# Side-chain replacements in a nanobody against peptide deformylase

The target was peptide deformylase from Pseudomonadota: MIKPIRKMGDPCLLKVSDLVTTEEFGSQGLFDLLTDMEDTMRHLGGVGIAAPQIGVNKQVVIIEYYQKDITRYQDVGDCPRKVIINPVIKAVTEEEEPFFEGCLSVPGLRGEVSRPKSIEYEYFDENGNLHKGADNGFLARVMQHECDHLQGILYPMRMKDMSTLAFINLD

The starting nanobody, numbered sequentially along its chain, was: QVQLVESGGGLVQVGGSLRLSCVVSGSTSDPGMMGWYRQAPGKRREMVADITTFGSTLYAGSVKGRFTISRDNAKKTSYLQMNNVKPEDTGVYYCRLVRSNSYWGQGTQVTVSS

Computed backbone of the complex, before any changes:
């Protein structure tokens, strides 16, 4: 079901999200949450979504994007549906890269955020299987953005120069 | 072939301490997310504590501040440190592992006596 997106100013976006418990893996409640997140993300045209953005303070993220469907970013490639539960992200270099970010919960705006370019990550999928990997491209950027939601952090809170925060369309 | 073996159960006096262990065997890799559950006579099995492979933890409200879950990934072992035990903590304690399937140990009895 498509859910109302929670927008910046809603207190639920500032909470630290709870772990998905061992009891919740494989449950109908988890599958329903994933369906609601997918439907909402696809309806709004997002590349990722975190559970807090639909009012559920659980450590669940979905990322899915295909270059053919994206005009606002060049050369980001494809990320088939990726379910990310109870993640841990670690920066593996001090090198940071600036990038203009947008968010479903901060509609109509974009702002420049500097983040570590390279990360290592670990997470569980919806079946409880552990996944480990590394990335230094657009997926690394999206994962850091979405995992910030699980810590109650929105991208404007990461911005170093607030003068870069602007409406996408000035006309 | 994944097997979970709990140990460390027994009799403990109110206000006392007990440490439970769960060893995972038959696994060739990191065991995944682990938990401890308990079942009192006539009640449903309930979650007590969960721990991720990274060490992040979650506790049932009834045990928070008194129980501590930990793990040693090299030994494929999860521990439940039970402090300041109460009569309500009496029950069979089960170790759980989630990794595609849910695996359970046989359980270990904890009895809190006054």
């Amino acid at each position: 079901m498509i859910k109302p997106i929670r927008k910046m100013g809603d207190p639920c976006l500032l909470k630290v999200s709870d772990l998905v418990t061992t009891e919740e893996f494989g449950s109908q409640g988890l599958f329903d949450l994933l369906t609601d997140m997918e439907d909402t993300m696809r309806h709004l045209g997002g590349v990722g979504i975190a559970a807090p953005q639909i009012g559920v303070n659980k450590q669940v993220v979905i990322i899915e994007y295909y270059q053919k469907d994206i005009t606002r970013y060049q050369d980001v490639g494809d990320c088939p549906r990726k379910v990310i539960i109870n993640p841990v992200i670690k920066a593996v270099t001090e090198e940071e890269e600036p990038f203009f970010e947008g968010c479903l919960s901060v509609p109509g705006l974009r702002g420049e955020v500097s983040r570590p370019k390279s990360i290592e990550y670990e997470y569980f999928d919806e079946n409880g299987n552990l996944h480990k990997g590394a990335d230094n491209g657009f997926l690394a950027r999206v994962m850091q953005h979405e995992c910030d939601h699980l810590q109650g952090i929105l991208y404007p809170m990461r911005m170093k120069d607030m003068s870069t925060l602007a409406f996408i369309n000035l006309d | 072939q994944v097997q979970l073996v709990e140990s460390g159960g027994g009799l403990v006096q109110v206000g006392g301490s007990l440490r439970l262990s769960c060893v995972v065997s038959g696994s060739t890799s990191d065991p995944g997310m682990m938990g401890w559950y308990r079942q009192a006579p006539g009640k449903r099995r309930e979650m007590v504590a969960d721990i991720t492979t990274f060490g992040s933890t979650l506790y049932a409200g009834s045990v928070k501040g008194r129980f501590t879950i930990s793990r040693d990934n090299a030994k494929k072992t999860s521990y439940l440190q039970m402090n300041n035990v109460k009569p309500e903590d009496t029950g069979v304690y089960y170790c759980r592992l989630v990794r595609s399937n849910s695996y359970w140990g046989q359980g270990t009895q904890v009895t809190v006596s006054s």

All structures and changes in binding described here were computed, and none was checked by experiment.

## Round 1: Phe54 to Leu

Replacing the nanobody's Phe54 with Leu was predicted to impair binding severely. In the starting design, the first template, this CDR2 ring lay against target Val88, Glu122, Phe124 and Leu130. The variant could not be placed reliably, suggesting that the smaller Leu offered too little surface in this setting.

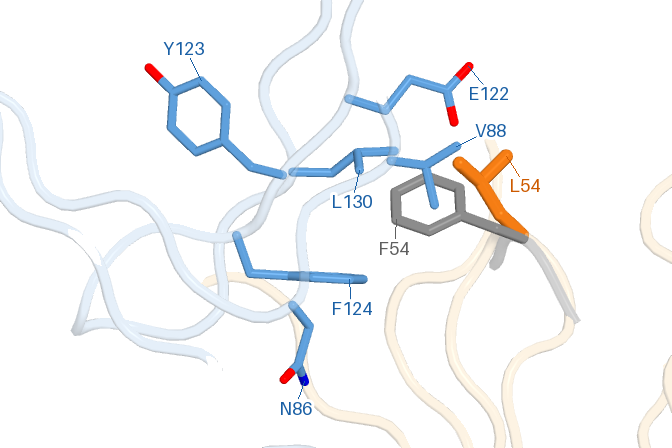
Phe54 to Leu, overlaid on the earlier pose near target Val88, Glu122 and Phe124, with the old side chain gray, the new one orange and target residues blue. Throughout, dashed lines are the polar contacts of just the one model drawn; the text follows the consensus of the predictions, so the two can differ.

## Round 2: Met33 to Arg

With Arg replacing Met33 in CDR1, predicted affinity decreased sharply. Met had nestled against target Thr21, Thr22, Phe25 and Phe124, whereas the variant had no dependable binding geometry. Burying a charge beside those aromatic rings was probably costly.

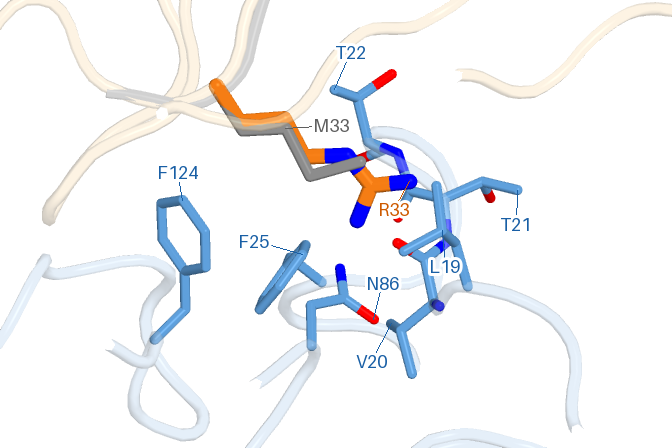
Met33 to Arg, overlaid on the earlier pose near target Thr22, Phe25 and Phe124.

## Round 3: Thr52 to Met, Leu58 to Trp, Val98 to Asn, Ser100 to Leu

This combination underperformed badly in silico. In the template, Thr52 met target Leu19 and Phe124, Leu58 met target Thr21, and Val98 met target Thr22 and Phe25, while Ser100 hydrogen-bonded to target Asn127 and Asn129. No trustworthy complex emerged, so crowding in CDR2 could not be distinguished from lost contacts in CDR3.

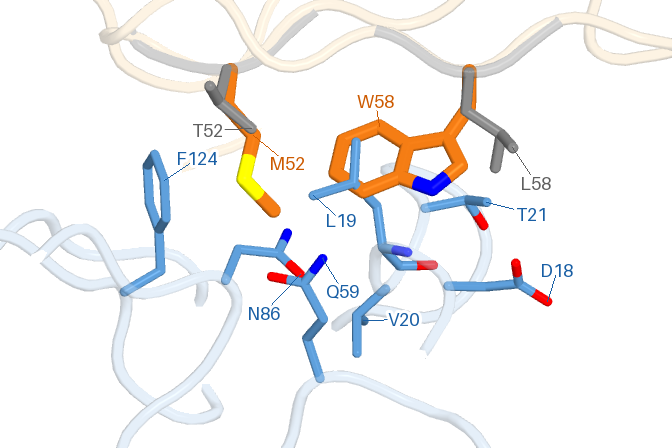
Thr52 to Met and Leu58 to Trp, overlaid on the earlier pose near target Leu19, Thr21 and Phe124.

## Round 4: Asp50 to Ser, Thr52 to Lys, Leu58 to Lys, Ser100 to Ala

These replacements were predicted to weaken binding greatly. Asp50 in CDR2 had hydrogen-bonded to both the backbone and side chain of target Thr22, a job the shorter Ser might not manage. The lysines also brought charge to positions that had touched target Leu19 and Thr21. The variant's placement was uncertain, leaving the cause open.

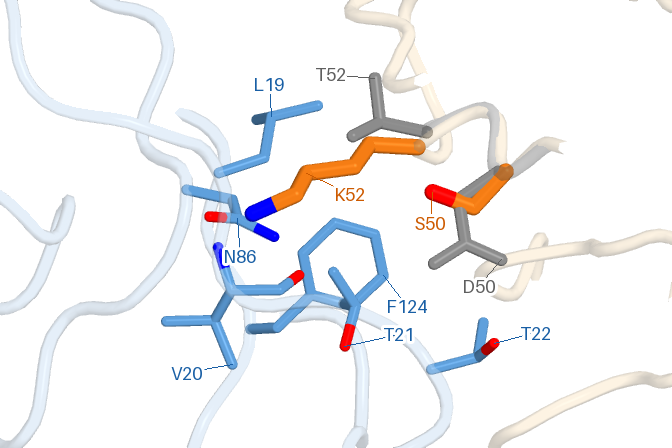
Thr52 to Lys and Asp50 to Ser, overlaid on the earlier pose near target Leu19, Thr21 and Thr22.

## Round 5: Gly32 to Val, Thr52 to Val, Phe54 to Lys, Thr57 to Phe

Predicted affinity fell steeply for this set. Gly32 had only grazed target Phe124, and Thr57 target Leu19. Thr52 lost its hydroxyl, and Lys54 put a charge where a ring had covered a largely nonpolar patch. Without a reliable model of the complex, no single replacement could be blamed.

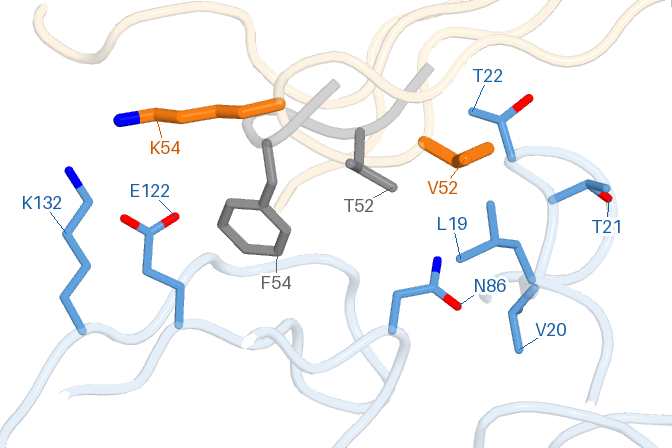
Thr52 to Val and Phe54 to Lys, with target Leu19, Asn86 and Glu122.

## Round 6: Met33 to Ile, Phe54 to Tyr, Arg99 to Asn, Ser100 to Asn

The variant underperformed the template by a wide margin in silico. Arg99 had sat at the edge of target residues 127 to 129, but the other positions all made substantial contacts. Branching at 33, a hydroxyl at 54 or an amide at 100 might each have disturbed the fit, and the binding mode was too uncertain to tell.

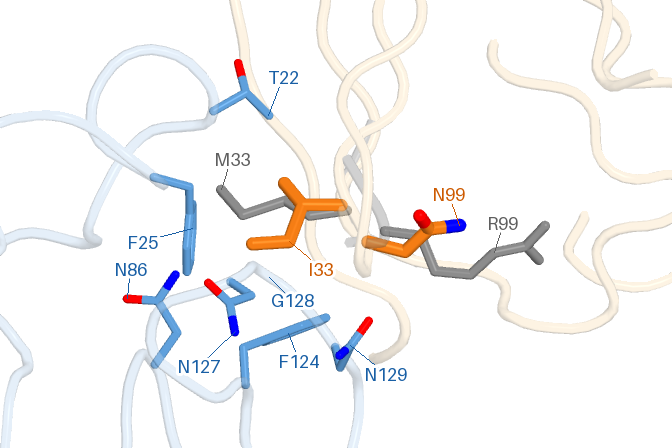
Met33 to Ile and Arg99 to Asn, with target Phe25, Phe124 and Asn129.

## Round 7: Met33 to Tyr

Tyr in place of Met33 was predicted to impair binding strongly. No convincing arrangement replaced the contacts Met had made with target Thr21, Thr22, Phe25 and Phe124. Since Tyr is uncharged, shape probably mattered too: a slender, flexible Met can follow a surface that a rigid ring cannot.

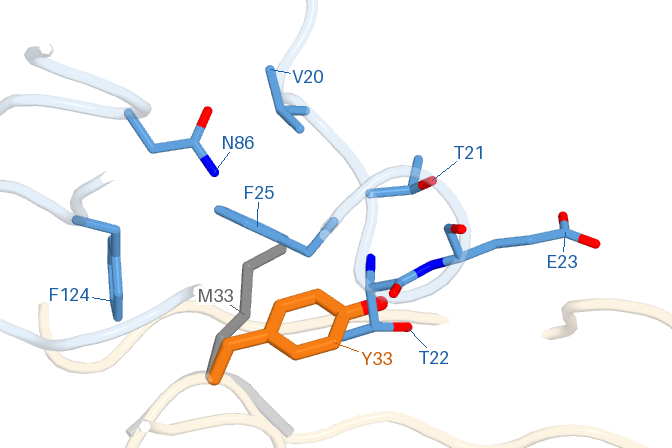
Met33 to Tyr, overlaid on the earlier pose near target Thr22, Phe25 and Phe124.

## Round 8: Ser100 to Ile

Changing Ser100 to Ile caused a large decrease in predicted affinity. This CDR3 residue had bonded through its backbone to target Asn127 and Asn129, and through its hydroxyl to Asn129. The variant found no well-defined position on the target. A bulky, branched side chain may have hindered the close backbone approach.

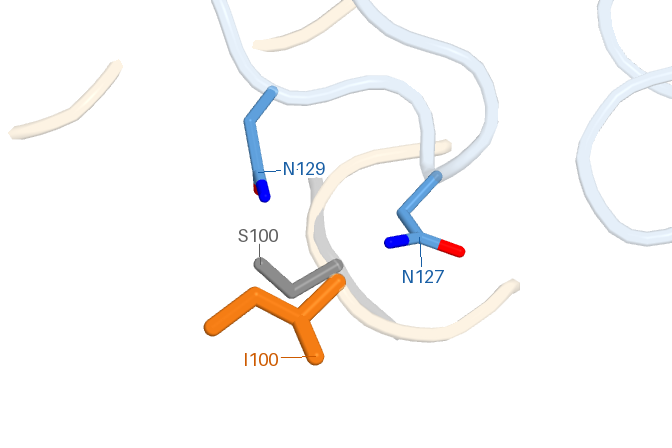
Ser100 to Ile, with target Asn127 and Asn129.

## Round 9: Arg99 to Ser

The design with Ser replacing Arg99 outperformed the template in silico. Both residues merely brushed target Asn127, Gly128 and Asn129, although the nanobody's Phe54 gained a contact with target Tyr123. The local contacts did not explain the gain; perhaps a long, charged side chain was a burden here. This variant became the template.

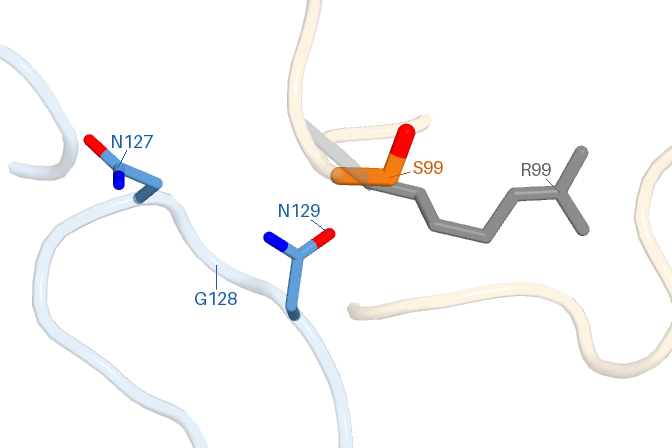
Arg99 to Ser, with target Asn127, Gly128 and Asn129.

## Round 10: Phe54 to Leu, Ser56 to Arg, Leu58 to Ser, Ser100 to Gly

Together these replacements were predicted to improve binding greatly, and all were carried into the new template.

Ser56 in CDR2 had touched only target Leu19. Arg56 kept that contact, reached target Val88, and hydrogen-bonded to target Gln59 and the backbone of Asn86 and Pro87. Its long chain and hydrogen-donating tip are well suited to reaching backbone carbonyls.

Gly100 kept the backbone bond to target Asn129 and restored one to Asn127 that the previous template had lacked. Leu54 held target Val88 and Glu122 but gave up Tyr123, Phe124 and Leu130. Ser58 scarcely reached target Thr21, which the nanobody's framework Met47 now contacted.

Leu54 alone had been predicted to be very damaging in round 1, so its effect evidently depended on the surrounding sequence. Arg56 plausibly compensated, although its contribution was not isolated.

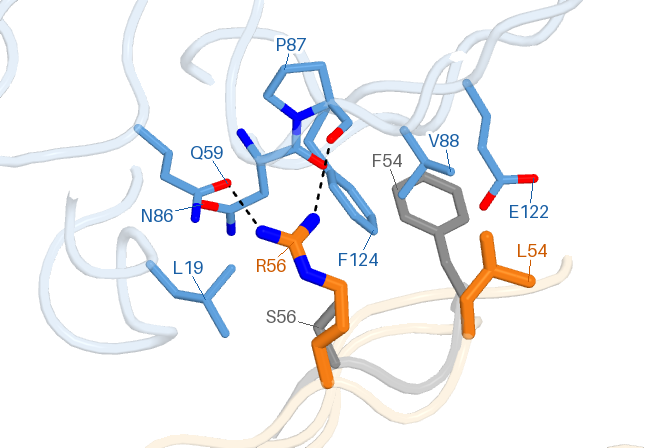
Phe54 to Leu and Ser56 to Arg, with target Gln59, Asn86, Pro87, Val88 and Glu122.

## Round 11: Met33 to Trp, Thr52 to Ile, Ser58 to Tyr, Val98 to Ile

Predicted affinity dropped heavily with this group. Each larger residue made more contact with the target: Trp33 added Val20, Ile52 added Asn86 and Phe124, Tyr58 rested on Thr21, and Ile98 added Gly128. However, Leu54 lost target Glu122, and Arg56 lost its bond to target Gln59. The extra bulk may have shifted CDR2 away from more valuable interactions.

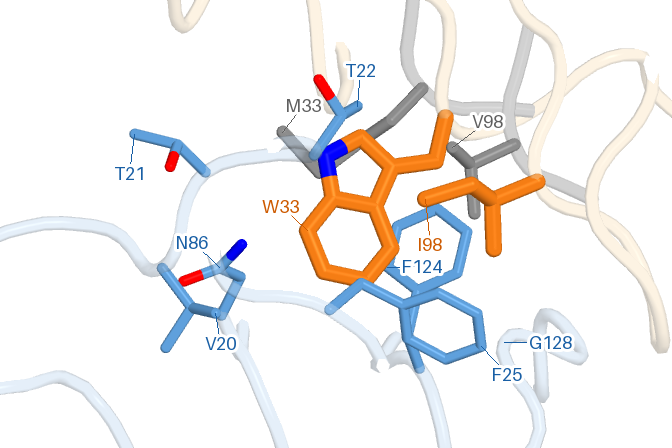
Met33 to Trp and Val98 to Ile, with target Val20, Phe25 and Gly128.

## Round 12: Pro31 to Ala, Gly32 to Asn, Leu54 to Ala, Gly100 to Ser

This variant underperformed markedly in silico. Pro31 and Gly32 had little contact with the target, but such residues can set a loop's shape. Ala54 removed most of the side chain facing target Val88 and Glu122, and Ser100 altered the residue bonded to target Asn127 and Asn129. The complex could not be modelled with confidence, so these explanations stayed tentative.

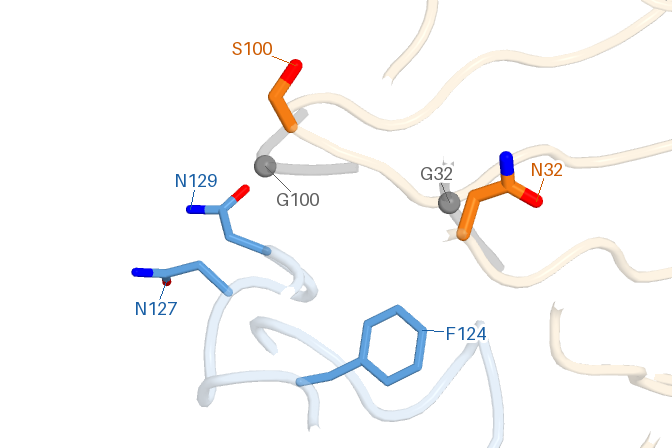
Gly100 to Ser and Gly32 to Asn, with target Phe124, Asn127 and Asn129.

## Round 13: Ser99 to Lys

Lys at position 99, replacing Ser, was predicted to impair binding. Ser had skimmed target Gly128 and Asn129; Lys skimmed these and Asn127, while the nanobody's Thr53 gained contact with target Leu130. The contacts did not account for the decline, but it agreed with round 9 in suggesting that a long, positive side chain was unhelpful here.

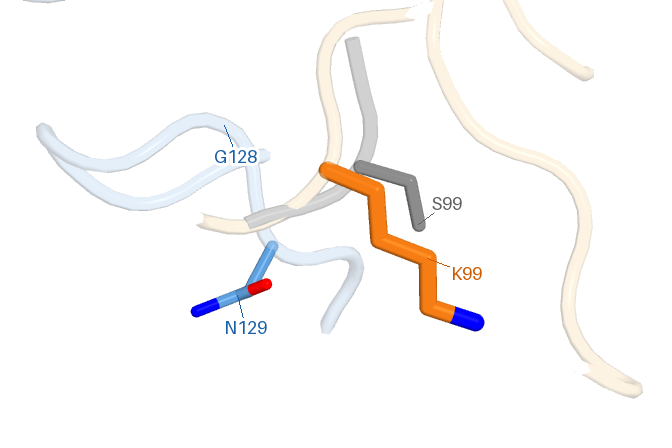
Ser99 to Lys, with target Gly128 and Asn129.

## Round 14: Ser29 to Pro, Pro31 to Leu, Thr53 to Ser, Arg56 to Pro

Predicted affinity decreased for this combination. Position 29 remained away from the target, and Leu31 only grazed target Leu130. Ser53 preserved Thr53's hydrogen bond to target Glu122 but lost its contact with target Phe124. Pro56, which cannot donate hydrogen bonds, retained only target Leu19. Losing the Arg56 network was a likely, though unisolated, cause.

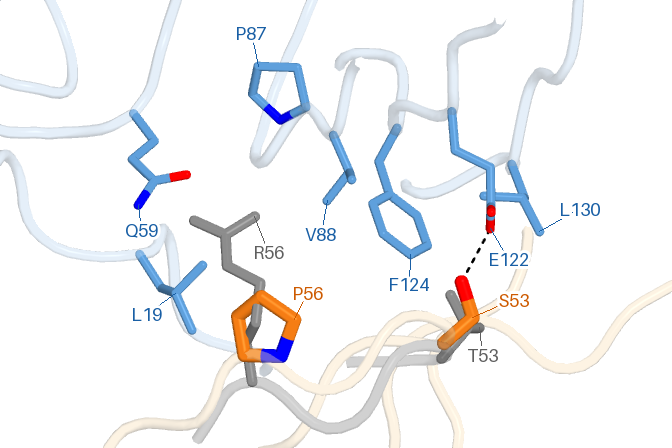
Arg56 to Pro and Thr53 to Ser, with target Leu19, Gln59, Glu122 and Phe124.

## Round 15: Thr53 to Ser, Leu54 to Phe, Arg56 to Glu, Gly100 to Ser

These changes were predicted to impair binding substantially. Glu56 touched only target Leu19, as might be expected of a carboxylate that cannot donate to backbone carbonyls. Ser53 lost the bond to target Glu122 and the firm contact with Phe124, and Ser100 lost the bond to target Asn127. Phe54 met only target Val88 and Glu122, as Leu had, so restoring the ring did not restore its original reach.

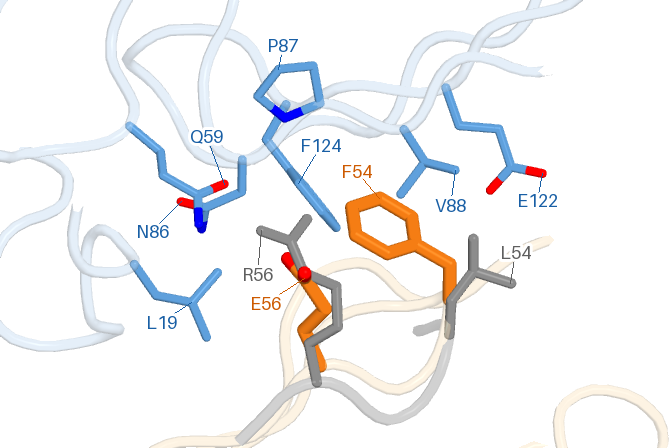
Arg56 to Glu and Leu54 to Phe, with target Gln59, Asn86, Pro87, Val88 and Glu122.

## Round 16: Met33 to Ile, Gly35 to Tyr, Ser99 to Tyr, Gly100 to His

In silico, this design fell far short of the template. Rings replaced small residues near target Thr22 (Gly35) and along target residues 127 to 129 (Ser99 and Gly100), while Ile displaced the well-seated Met33. Crowding was plausible, but no dependable complex was obtained to show it.

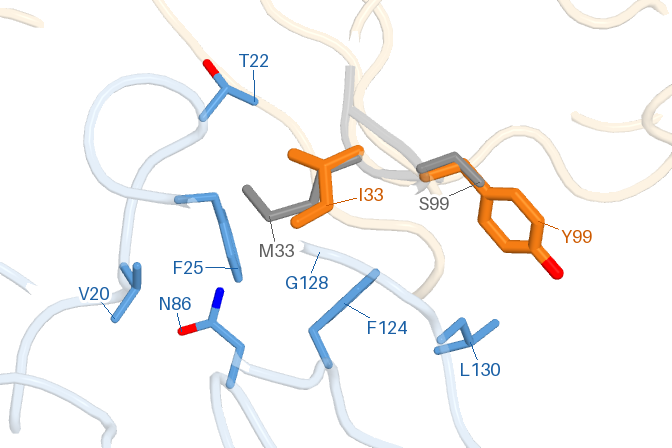
Met33 to Ile and Ser99 to Tyr, overlaid on the earlier pose near target Phe25, Phe124 and Gly128.

## Round 17: Leu54 to Gln, Arg96 to Tyr, Val98 to Thr, Ser99 to Arg

A large decrease in predicted affinity followed these replacements. Arg96 in CDR3 had leaned on target Thr22 and bonded to its backbone. Gln54 and Thr98 added polarity beside target Val88 and Phe25, respectively, and Arg99 reversed the change from round 9. The variant's position on the target was unresolved, and so was each replacement's share.

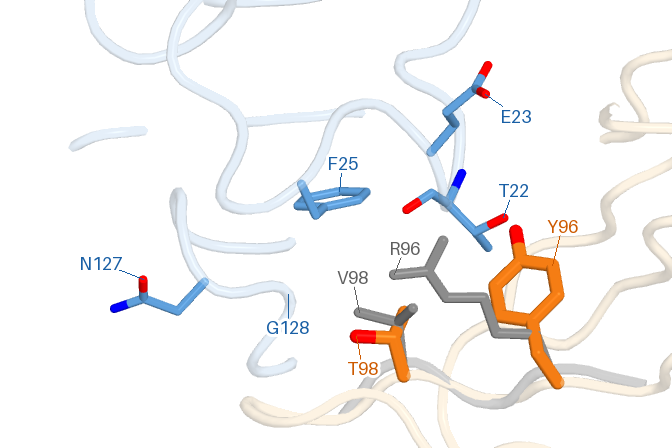
Val98 to Thr and Arg96 to Tyr, overlaid on the earlier pose near target Thr22, Glu23 and Phe25.

## The final design

The best design came from round 10 and carried Phe54 to Leu, Ser56 to Arg, Leu58 to Ser, Arg99 to Ser and Ser100 to Gly. It far outperformed the starting nanobody in silico, with moderate confidence in its modelled interface.

Its sequence was: QVQLVESGGGLVQVGGSLRLSCVVSGSTSDPGMMGWYRQAPGKRREMVADITTLGRTSYAGSVKGRFTISRDNAKKTSYLQMNNVKPEDTGVYYCRLVSGNSYWGQGTQVTVSS

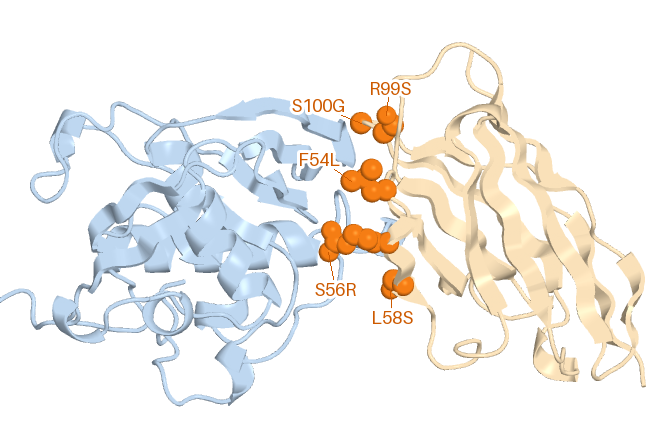
The whole final complex, with the target pale blue, the nanobody pale orange and the side chains that differ from the start as orange spheres.

## What this target wants from a binder

Around the helical target residues Thr22 and Glu23, the predictions favored keeping the nanobody's hydrogen-bonding Tyr37, Asp50 and Arg96. Beside them, nonpolar Met33, Met47 and Val98 together covered target Thr21, Thr22 and Phe25. Flexible Met33, which also reached target Phe124, had the most direct support, since Arg or Tyr alone sharply lowered predicted affinity.

In CDR2, the predictions favored a long hydrogen-bond donor, Arg56, directed at target Gln59 and the backbone of Asn86 and Pro87. It worked alongside compact Thr52 against target Leu19, Thr53 bonded to target Glu122, and hydrophobic Leu54 against target Val88. In CDR3, they favored small residues, Ser99 and Gly100, with the backbone of Gly100 bonding to target Asn127 and Asn129. Much of this evidence came from grouped replacements.

The predictions argued against charge or rings at nanobody position 33, Arg or Lys at 99, bulk at 100, and combinations that removed Arg56. They also disfavored shrinking Phe54 without accompanying changes, and enlarging several side chains at once, which added contacts while predicted affinity fell.